User: The target is a DUF3126 family protein from Alphaproteobacteria, possibly just one domain of it, and the binder is a nanobody. Where do they meet?

Target sequence: MNANETDKLQAYLQSKFSNTNIRLIRRPKADDSVEVMLANEFIGLVYKDDDEGEISYQFQMAIIEEDLG

Starting nanobody: QVQLQESGGGLVQAGGSLRLSCAASGNISSILSMGWYRQAPGKERELVASITSGGIIKYADSVKGRFTISRDNAKNTVYLQMNSLKPEDTAVYYCAAKVFVPPGPGYPYAYIKSYWGQGTQVTVSS

Predicted structure:
């Protein structure tokens, strides 16, 4: 996932959730995902799905029981 | 991949203190939680303390008030301060991390994976 693509996804998510503290960070090894930060907290990832030229993006958030109190 | 390296174990007299450290390296920004587990001979591994990326802390009842977990985000390191140690605290202490693993070739779904350190021995003599 390139920098231009990441910037567009970041802008989309910030607009969608009305929250400029949402940031996308590229992973250390180049792959088809970027990390989603809310301020300084990792909350999930965006995965680029390329199904025979059909491009889509999935936002995946993991919620662990420990975080539910 | 995430690699975990524990340090700070050893031999201490009852009533003494130790500080365990666990340094994380690799894909560390996808870590959902880090924590400490322990296993004494003949017993099952048990949670001692954990801290989530959102700052939620949990302790086993047997260590509340004596042990404190903390995190240094700049060093990607979690600590376990163990005070008022008892012979019953004798165990191998393992650092563990829950990591969100993204989809990839041959793995169409994201999942949560636990990574473990090799462990550090804590021995509390009476």
């Amino acid at each position: 996932m390139n920098a231009n693509e990441t910037d567009k996804l970041q802008a989309y998510l910030q607009s969608k959730f009305s929250n400029t503290n949402i940031r996308l960070i590229r992973r250390p090894k180049a792959d088809d995902s970027v990390e989603v930060m809310l301020a300084n907290e990792f909350i999930g990832l965006v995965y680029k799905d390329d199904d025979e030229g059909e491009i889509s993006y999935q936002f995946q958030m993991a919620i662990i029981e420990e975080d539910l109190g | 991949q995430v690699q975990l390296q524990e340090s700070g174990g050893g031999l201490v007299q009852a009533g003494g203190s130790l500080r365990l450290s666990c340094a994380a390296s690799g894909n560390i920004s996808s870590i959902l939680s880090m924590g400490w587990y322990r296993q004494a001979p003949g017993k099952e591994r048990e949670l001692v303390a954990s801290i989530t990326s959102g700052g939620i802390i949990k302790y086993a009842d047997s260590v509340k008030g004596r042990f404190t977990i903390s995190r240094d985000n700049a060093k990607n390191t979690v600590y376990l301060q163990m005070n008022s140690l008892k012979p019953e605290d004798t165990a191998v202490y393992y650092c563990a991390a829950k990591v969100f693993v993204p989809p990839g070739p041959g793995y169409p779904y994201a999942y949560i994976k636990s990574y473990w350190g090799q462990g550090t021995q804590v021995t509390v003599s009476s």

Model: The site is mostly strand surface, including target F42, G44, L45, Y47 and A62, with acidic E66 and D67 on a helix. Numbering runs sequentially along each chain and follows no antibody scheme. All structures and binding effects here are computed predictions, not laboratory measurements.

User: Binder S114, in CDR3, has no steady target contact. Does S114A undermine what the starting design, our first reference, does well?

Model: No, it keeps pace in the predictions. Alanine makes no steady contact either, so the hydroxyl seems dispensable. The reference stays.

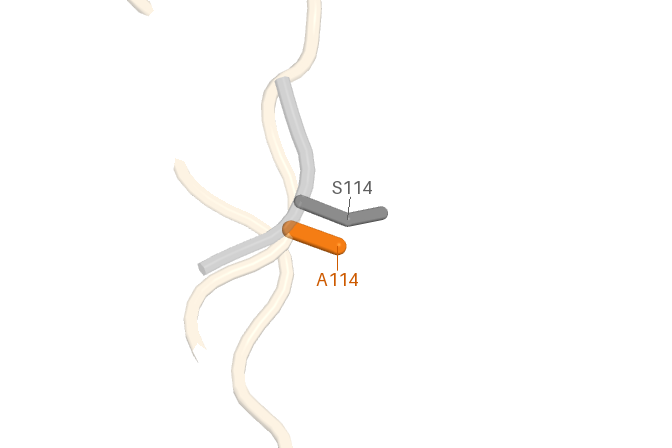
S114A, with no target residue near enough to draw; close-ups show old side chains in gray, new ones in orange and target residues in blue. Throughout, dashed lines are the polar contacts of just the one model drawn; the text follows the consensus of the predictions, so the two can differ.

User: Binder N27, in CDR1, grazes target R27. What would you expect from N27K?

Model: Roughly unchanged predicted binding, so the reference stands. Lysine finds no lasting partner, and nearby packing is gained and lost. The position probably contributes little.

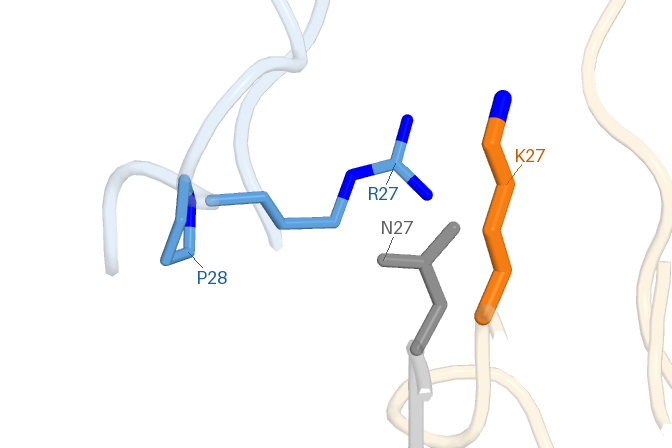
N27K beside target R27 and P28.

User: Binder S53, in CDR2, brushes target E41 and F42. Estimate whether S53D improves, impairs or maintains binding.

Model: It likely maintains it, and is not kept. Aspartate packs against E41 and hydrogen-bonds to the F42 backbone, but binder L32 and P102 lose some packing, perhaps offsetting the gain.

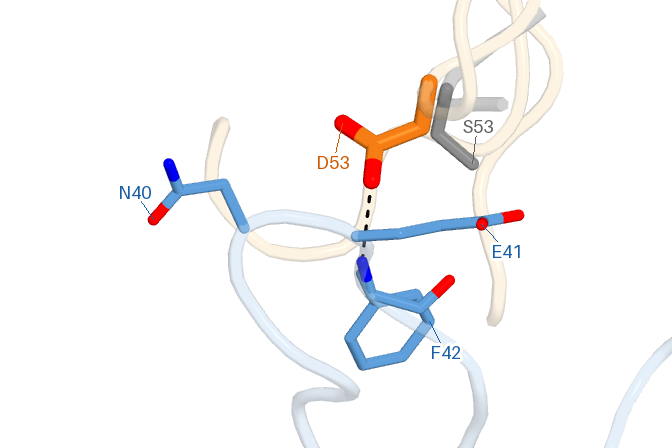
S53D with target N40, E41 and F42.

User: Binder L32, in CDR1, rests on target F42, A62 and I64, while F100, in CDR3, covers F42, G44, L45, Q60, M61 and A62. Does L32W with F100Y undermine the reference?

Model: Yes, predicted binding is weaker, and the mutant cannot be placed reliably. Larger side chains may crowd this hydrophobic patch, though neither substitution can be singled out.

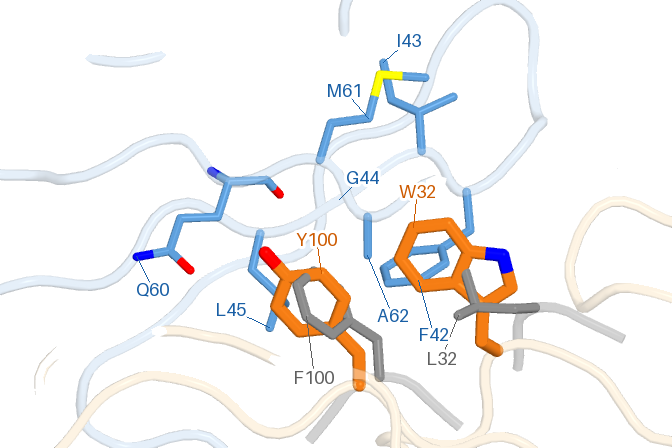
L32W and F100Y with target F42, G44, L45 and A62.

User: What would you expect from F100L alone, on that same patch?

Model: Expect stronger binding, probably, and this mutant becomes the reference. Leucine keeps target F42, G44, L45 and A62 but gives up Q60 and M61, and binder P102 leaves L45. A smaller nonpolar side chain may sit more comfortably against the strands, so fit could matter more than reach.

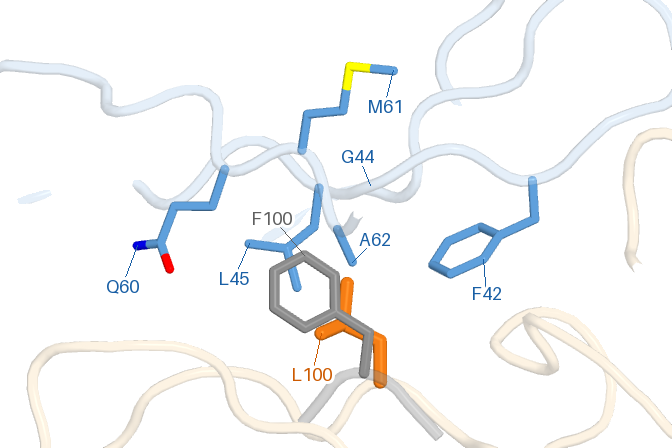
F100L with target F42, G44, L45, Q60, M61 and A62.

User: Binder S29, in CDR1, hydrogen-bonds to target E35. What is your estimate for S29Y?

Model: It likely maintains binding, leaving the reference in place. Tyrosine trades the hydrogen bond for packing on target I25 and E35, apparently an even exchange.

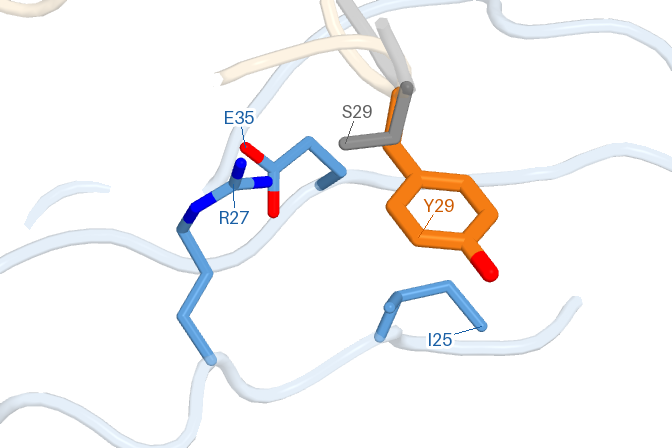
S29Y with target I25, R27 and E35.

User: Binder S53 now hydrogen-bonds to the target's F42 backbone, I56 in CDR2 skims E66 and D67, and the backbone of A110 in CDR3 bonds to Q60. Do S53H, I56K and A110Y together undermine the reference?

Model: Yes, predicted binding is far weaker, with no dependable binding arrangement. Histidine and tyrosine may be too bulky where small residues approach the target closely, but the substitutions cannot be separated.

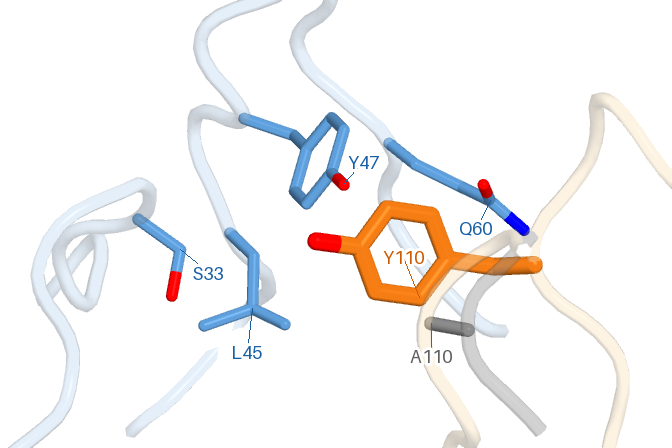
A110Y with target S33, L45, Y47 and Q60.

User: What would you expect from S29Y, again replacing the bond to target E35, plus Y107E at a CDR3 position without steady contact?

Model: Stronger predicted binding, making this the reference. Y29 lies against target R27 and E35, and binder P102 gains packing on target S33 and L45. Since S29Y alone is neutral, Y107E appears to make the difference, at least alongside it. E107 has no steady partner, so its contacts do not explain why.

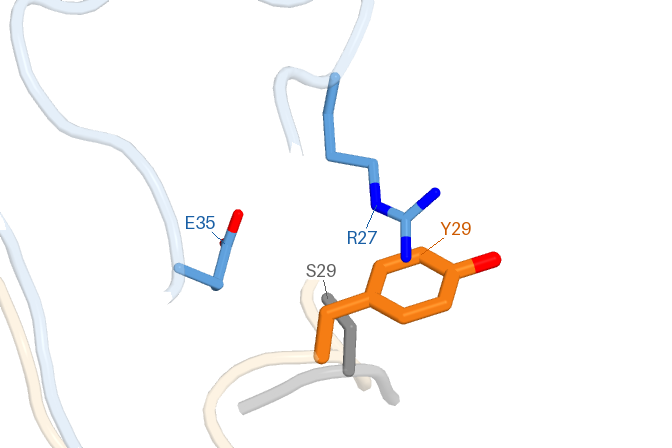
S29Y with target R27 and E35.

User: Binder Y29 packs on target R27 and E35, K58 in CDR2 has no stable contact, and Y109 in CDR3 grazes Y47 and Q60. Estimate the effect of Y29F, K58N and Y109R together.

Model: They likely improve binding, and all are carried into the new reference. F29 packs on target I25 and E35, while R109 still only grazes its neighbours. N58 hydrogen-bonds to the backbone of target E66, binder S33 and S50 also gain hydrogen bonds to E66, and binder K98 packs against it. That polar network plausibly helps, though no single substitution can take the credit.

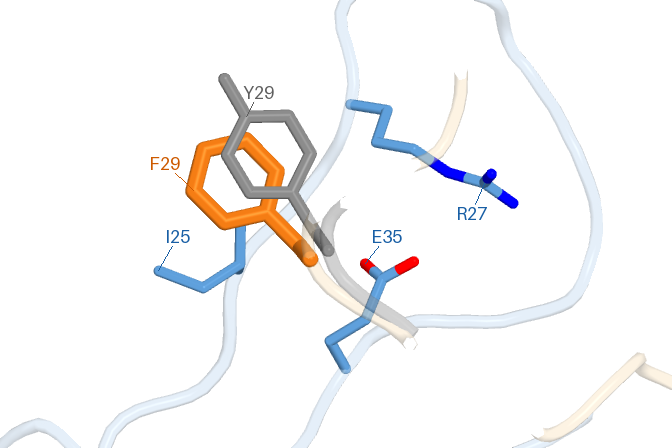
Y29F with target I25, R27 and E35.

User: In the binder's CDR2, G54 brushes target E41 and I56 rests on D67, while L100 covers the hydrophobic patch. Do G54H, I56T and L100S undermine the reference?

Model: Yes, the prediction is far worse and yields no trustworthy complex. Serine would leave the patch poorly covered, which makes it a suspect, but the CDR2 substitutions may contribute.

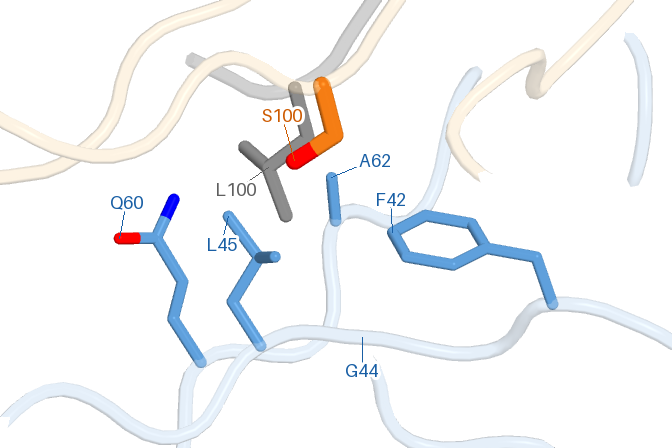
L100S with target F42, G44, L45, Q60 and A62.

User: Binder A110 bonds to target Q60 through its backbone. What would you expect from A110F?

Model: Expect weaker binding, likely, so the reference holds. The ring packs on target L45, Y47 and Q60, but the backbone hydrogen bond is absent. Extra bulk may disturb how the loop sits, outweighing the added packing.

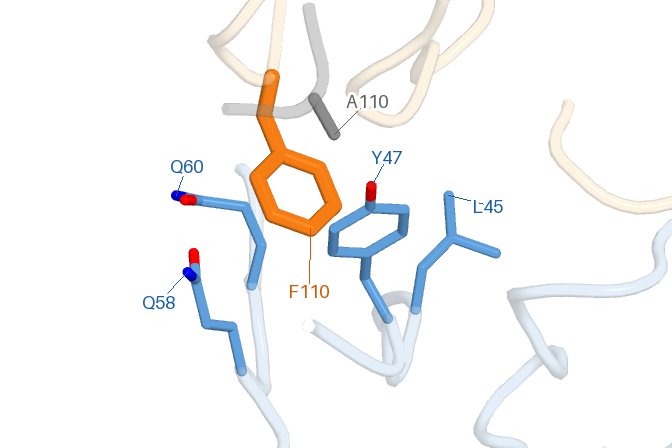
A110F with target L45, Y47, Q58 and Q60.

User: Binder P103, in CDR3, lies against target Y47. Does P103N improve, impair or maintain binding?

Model: It likely impairs it severely, and no convincing placement emerges. Proline both restrains the backbone and packs well against aromatic rings, and asparagine presumably replaces neither role.

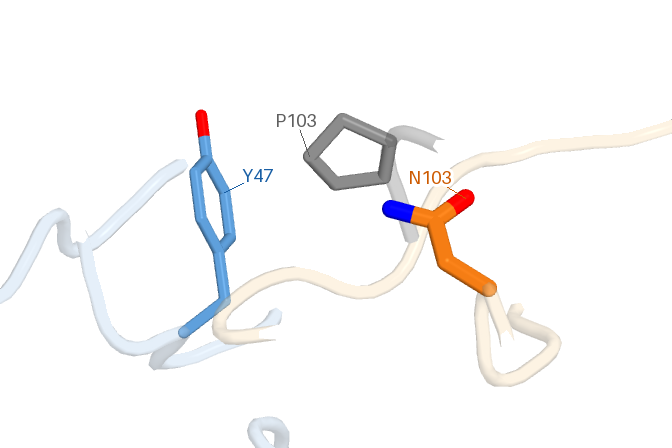
P103N laid onto the reference's pose, beside target Y47.

User: Binder P102, also in CDR3, packs on target S33 and L45, and P103 on Y47. Does P102S with P103L undermine the reference?

Model: Yes, predicted binding falls sharply. Neither new residue holds a steady contact, and CDR1 shifts: F29 and S30 lose target E35, and L32 loses F42. The prolines may shape CDR3 in a way that positions the whole binder.

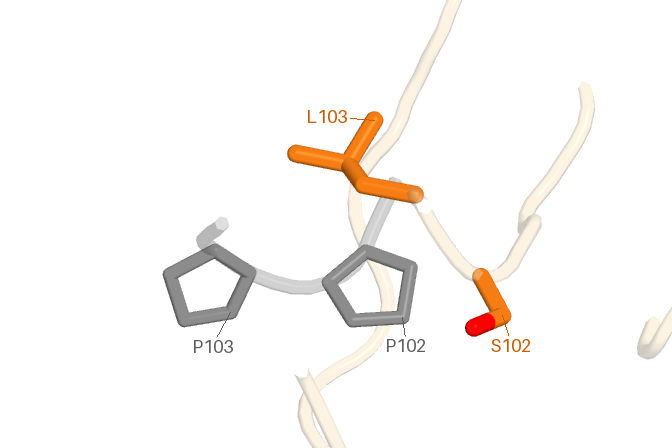
P102S and P103L, with the old binder laid onto the new pose and no target residue near enough to draw.

User: What would you expect from L100I with A110Y, changing the binder's leucine on target F42, G44, L45 and A62 and its alanine bonded to Q60?

Model: Expect much weaker binding, likely. I100 loses G44. Y110 keeps the Q60 bond, packs on target S33 and L45 and hydrogen-bonds to that serine, yet binder S30 and S53 lose their hydrogen bonds. As with A110F, a ring here may displace the binder, although isoleucine's different branching could also be responsible.

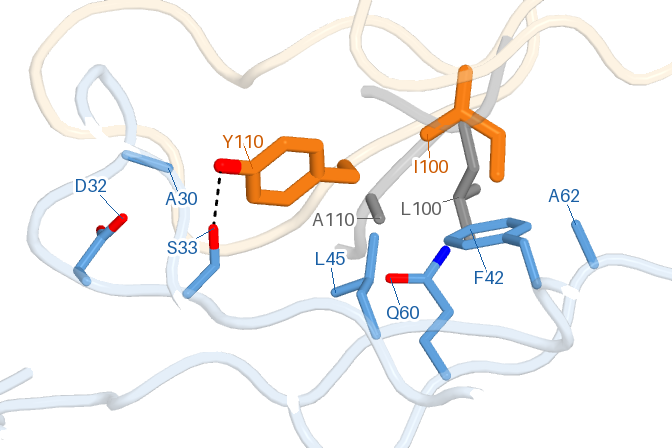
L100I and A110Y with target S33, F42, L45, Q60 and A62.

User: Binder S30, in CDR1, bonds to target E35 and packs on F42, while P102 rests on target S33 and L45. What is your estimate for S30H with P102I?

Model: It likely impairs binding greatly. H30 keeps F42 but loses E35, and I102 packs on target R27 and L45. Binder L32 leaves F42 and A62, and S50 loses E66. Either substitution could cause this apparent shift across the site.

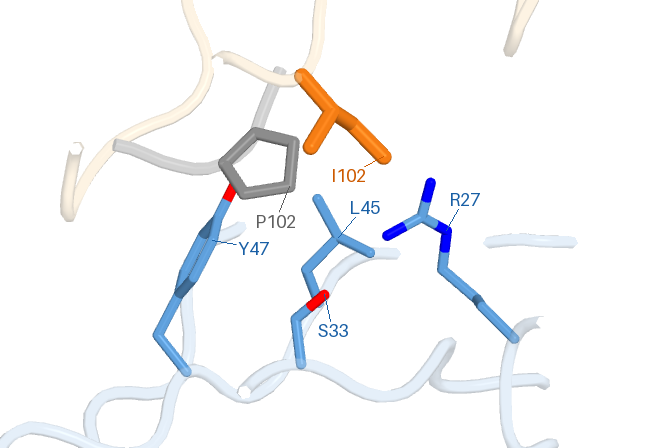
P102I with target R27, S33, L45 and Y47.

User: Binder F29 sits on target I25 and E35, and P102 on target S33 and L45. Does F29L with P102Y undermine the reference?

Model: Yes, predicted binding is much poorer and the docking is uncertain. Position 29 accommodates several residues, so suspicion leans toward losing P102, though that substitution is not isolated.

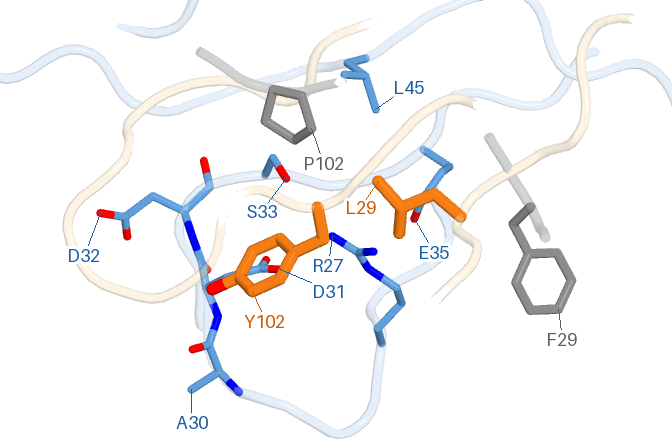
F29L and P102Y laid onto the reference's pose, with target R27, S33, E35 and L45.

User: What would you expect from P103I, replacing the binder proline on target Y47?

Model: Far weaker predicted binding, without a credible bound position. Since nonpolar isoleucine fares badly just as asparagine does, proline's ring shape or backbone restraint probably matters more than hydrophobicity alone.

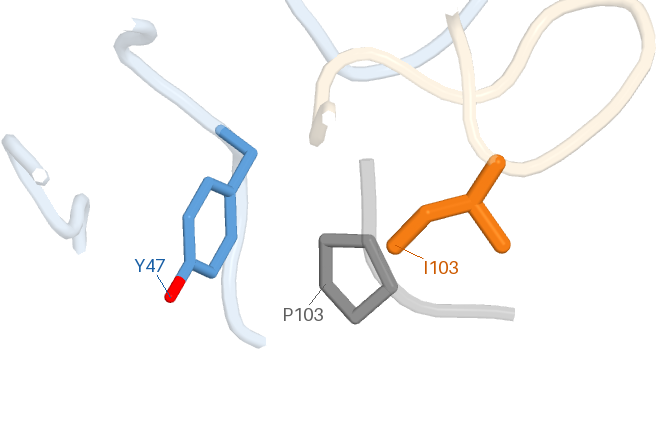
P103I laid onto the reference's pose, beside target Y47.

User: Binder I56 packs on target D67, N58 bonds to the E66 backbone, and V101 in CDR3 brushes L45. Estimate the effect of I56F, N58F and V101P together.

Model: They likely impair binding heavily, leaving no reliable arrangement. Phenylalanine cannot make asparagine's side-chain hydrogen bond, aromatic rings may crowd the acidic helix, and another proline could distort CDR3. Their shares are unknown.

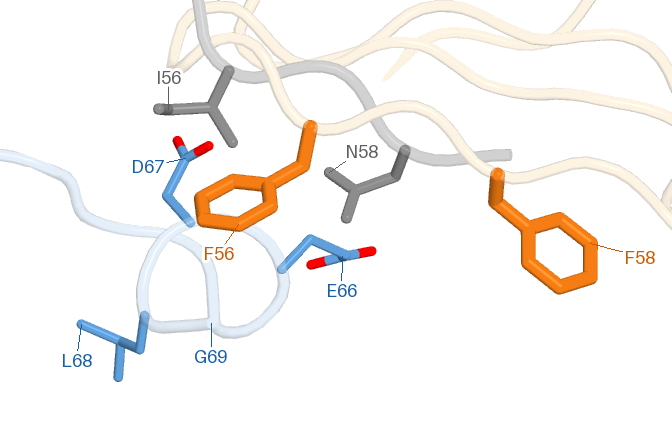
I56F and N58F with target E66, D67, L68 and G69.

User: Which design comes out best overall?

Model: The reference carrying S29F, K58N, F100L, Y107E and Y109R. Its predicted binding is far better than the starting design's, with moderate confidence in the modelled interface.

Final sequence: QVQLQESGGGLVQAGGSLRLSCAASGNIFSILSMGWYRQAPGKERELVASITSGGIINYADSVKGRFTISRDNAKNTVYLQMNSLKPEDTAVYYCAAKVLVPPGPGEPRAYIKSYWGQGTQVTVSS

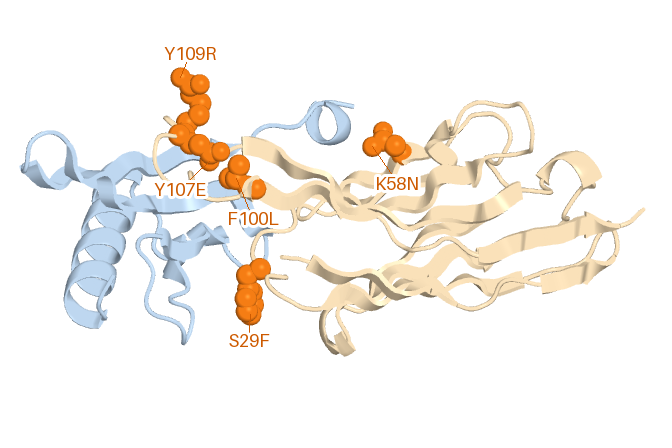
The final complex, with the target pale blue, the binder pale orange and side chains that differ from the start as orange spheres.

User: What does this target want from a binder?

Model: The predictions favor medium-sized nonpolar side chains on the hydrophobic patch: binder L100 over target F42, G44, L45 and A62, and L32 over F42, A62 and I64. They favor proline at 103 against Y47, probably proline at 102, and a small residue at 110 whose backbone bonds to Q60.

Around that core, the best model surrounds target E66 with polar partners, binder S33, S50 and N58, plus a salt bridge from K98, while T52 and I56 meet D67. Binder S30 and S53 hydrogen-bond to target E35 and the F42 backbone, and F29 packs at the more tolerant edge. Glutamate at 107 seems helpful for reasons that remain unclear.

The predictions argue against replacing the CDR3 prolines or putting an aromatic ring at 110 and, less certainly, against enlarging the core residues or making position 100 polar.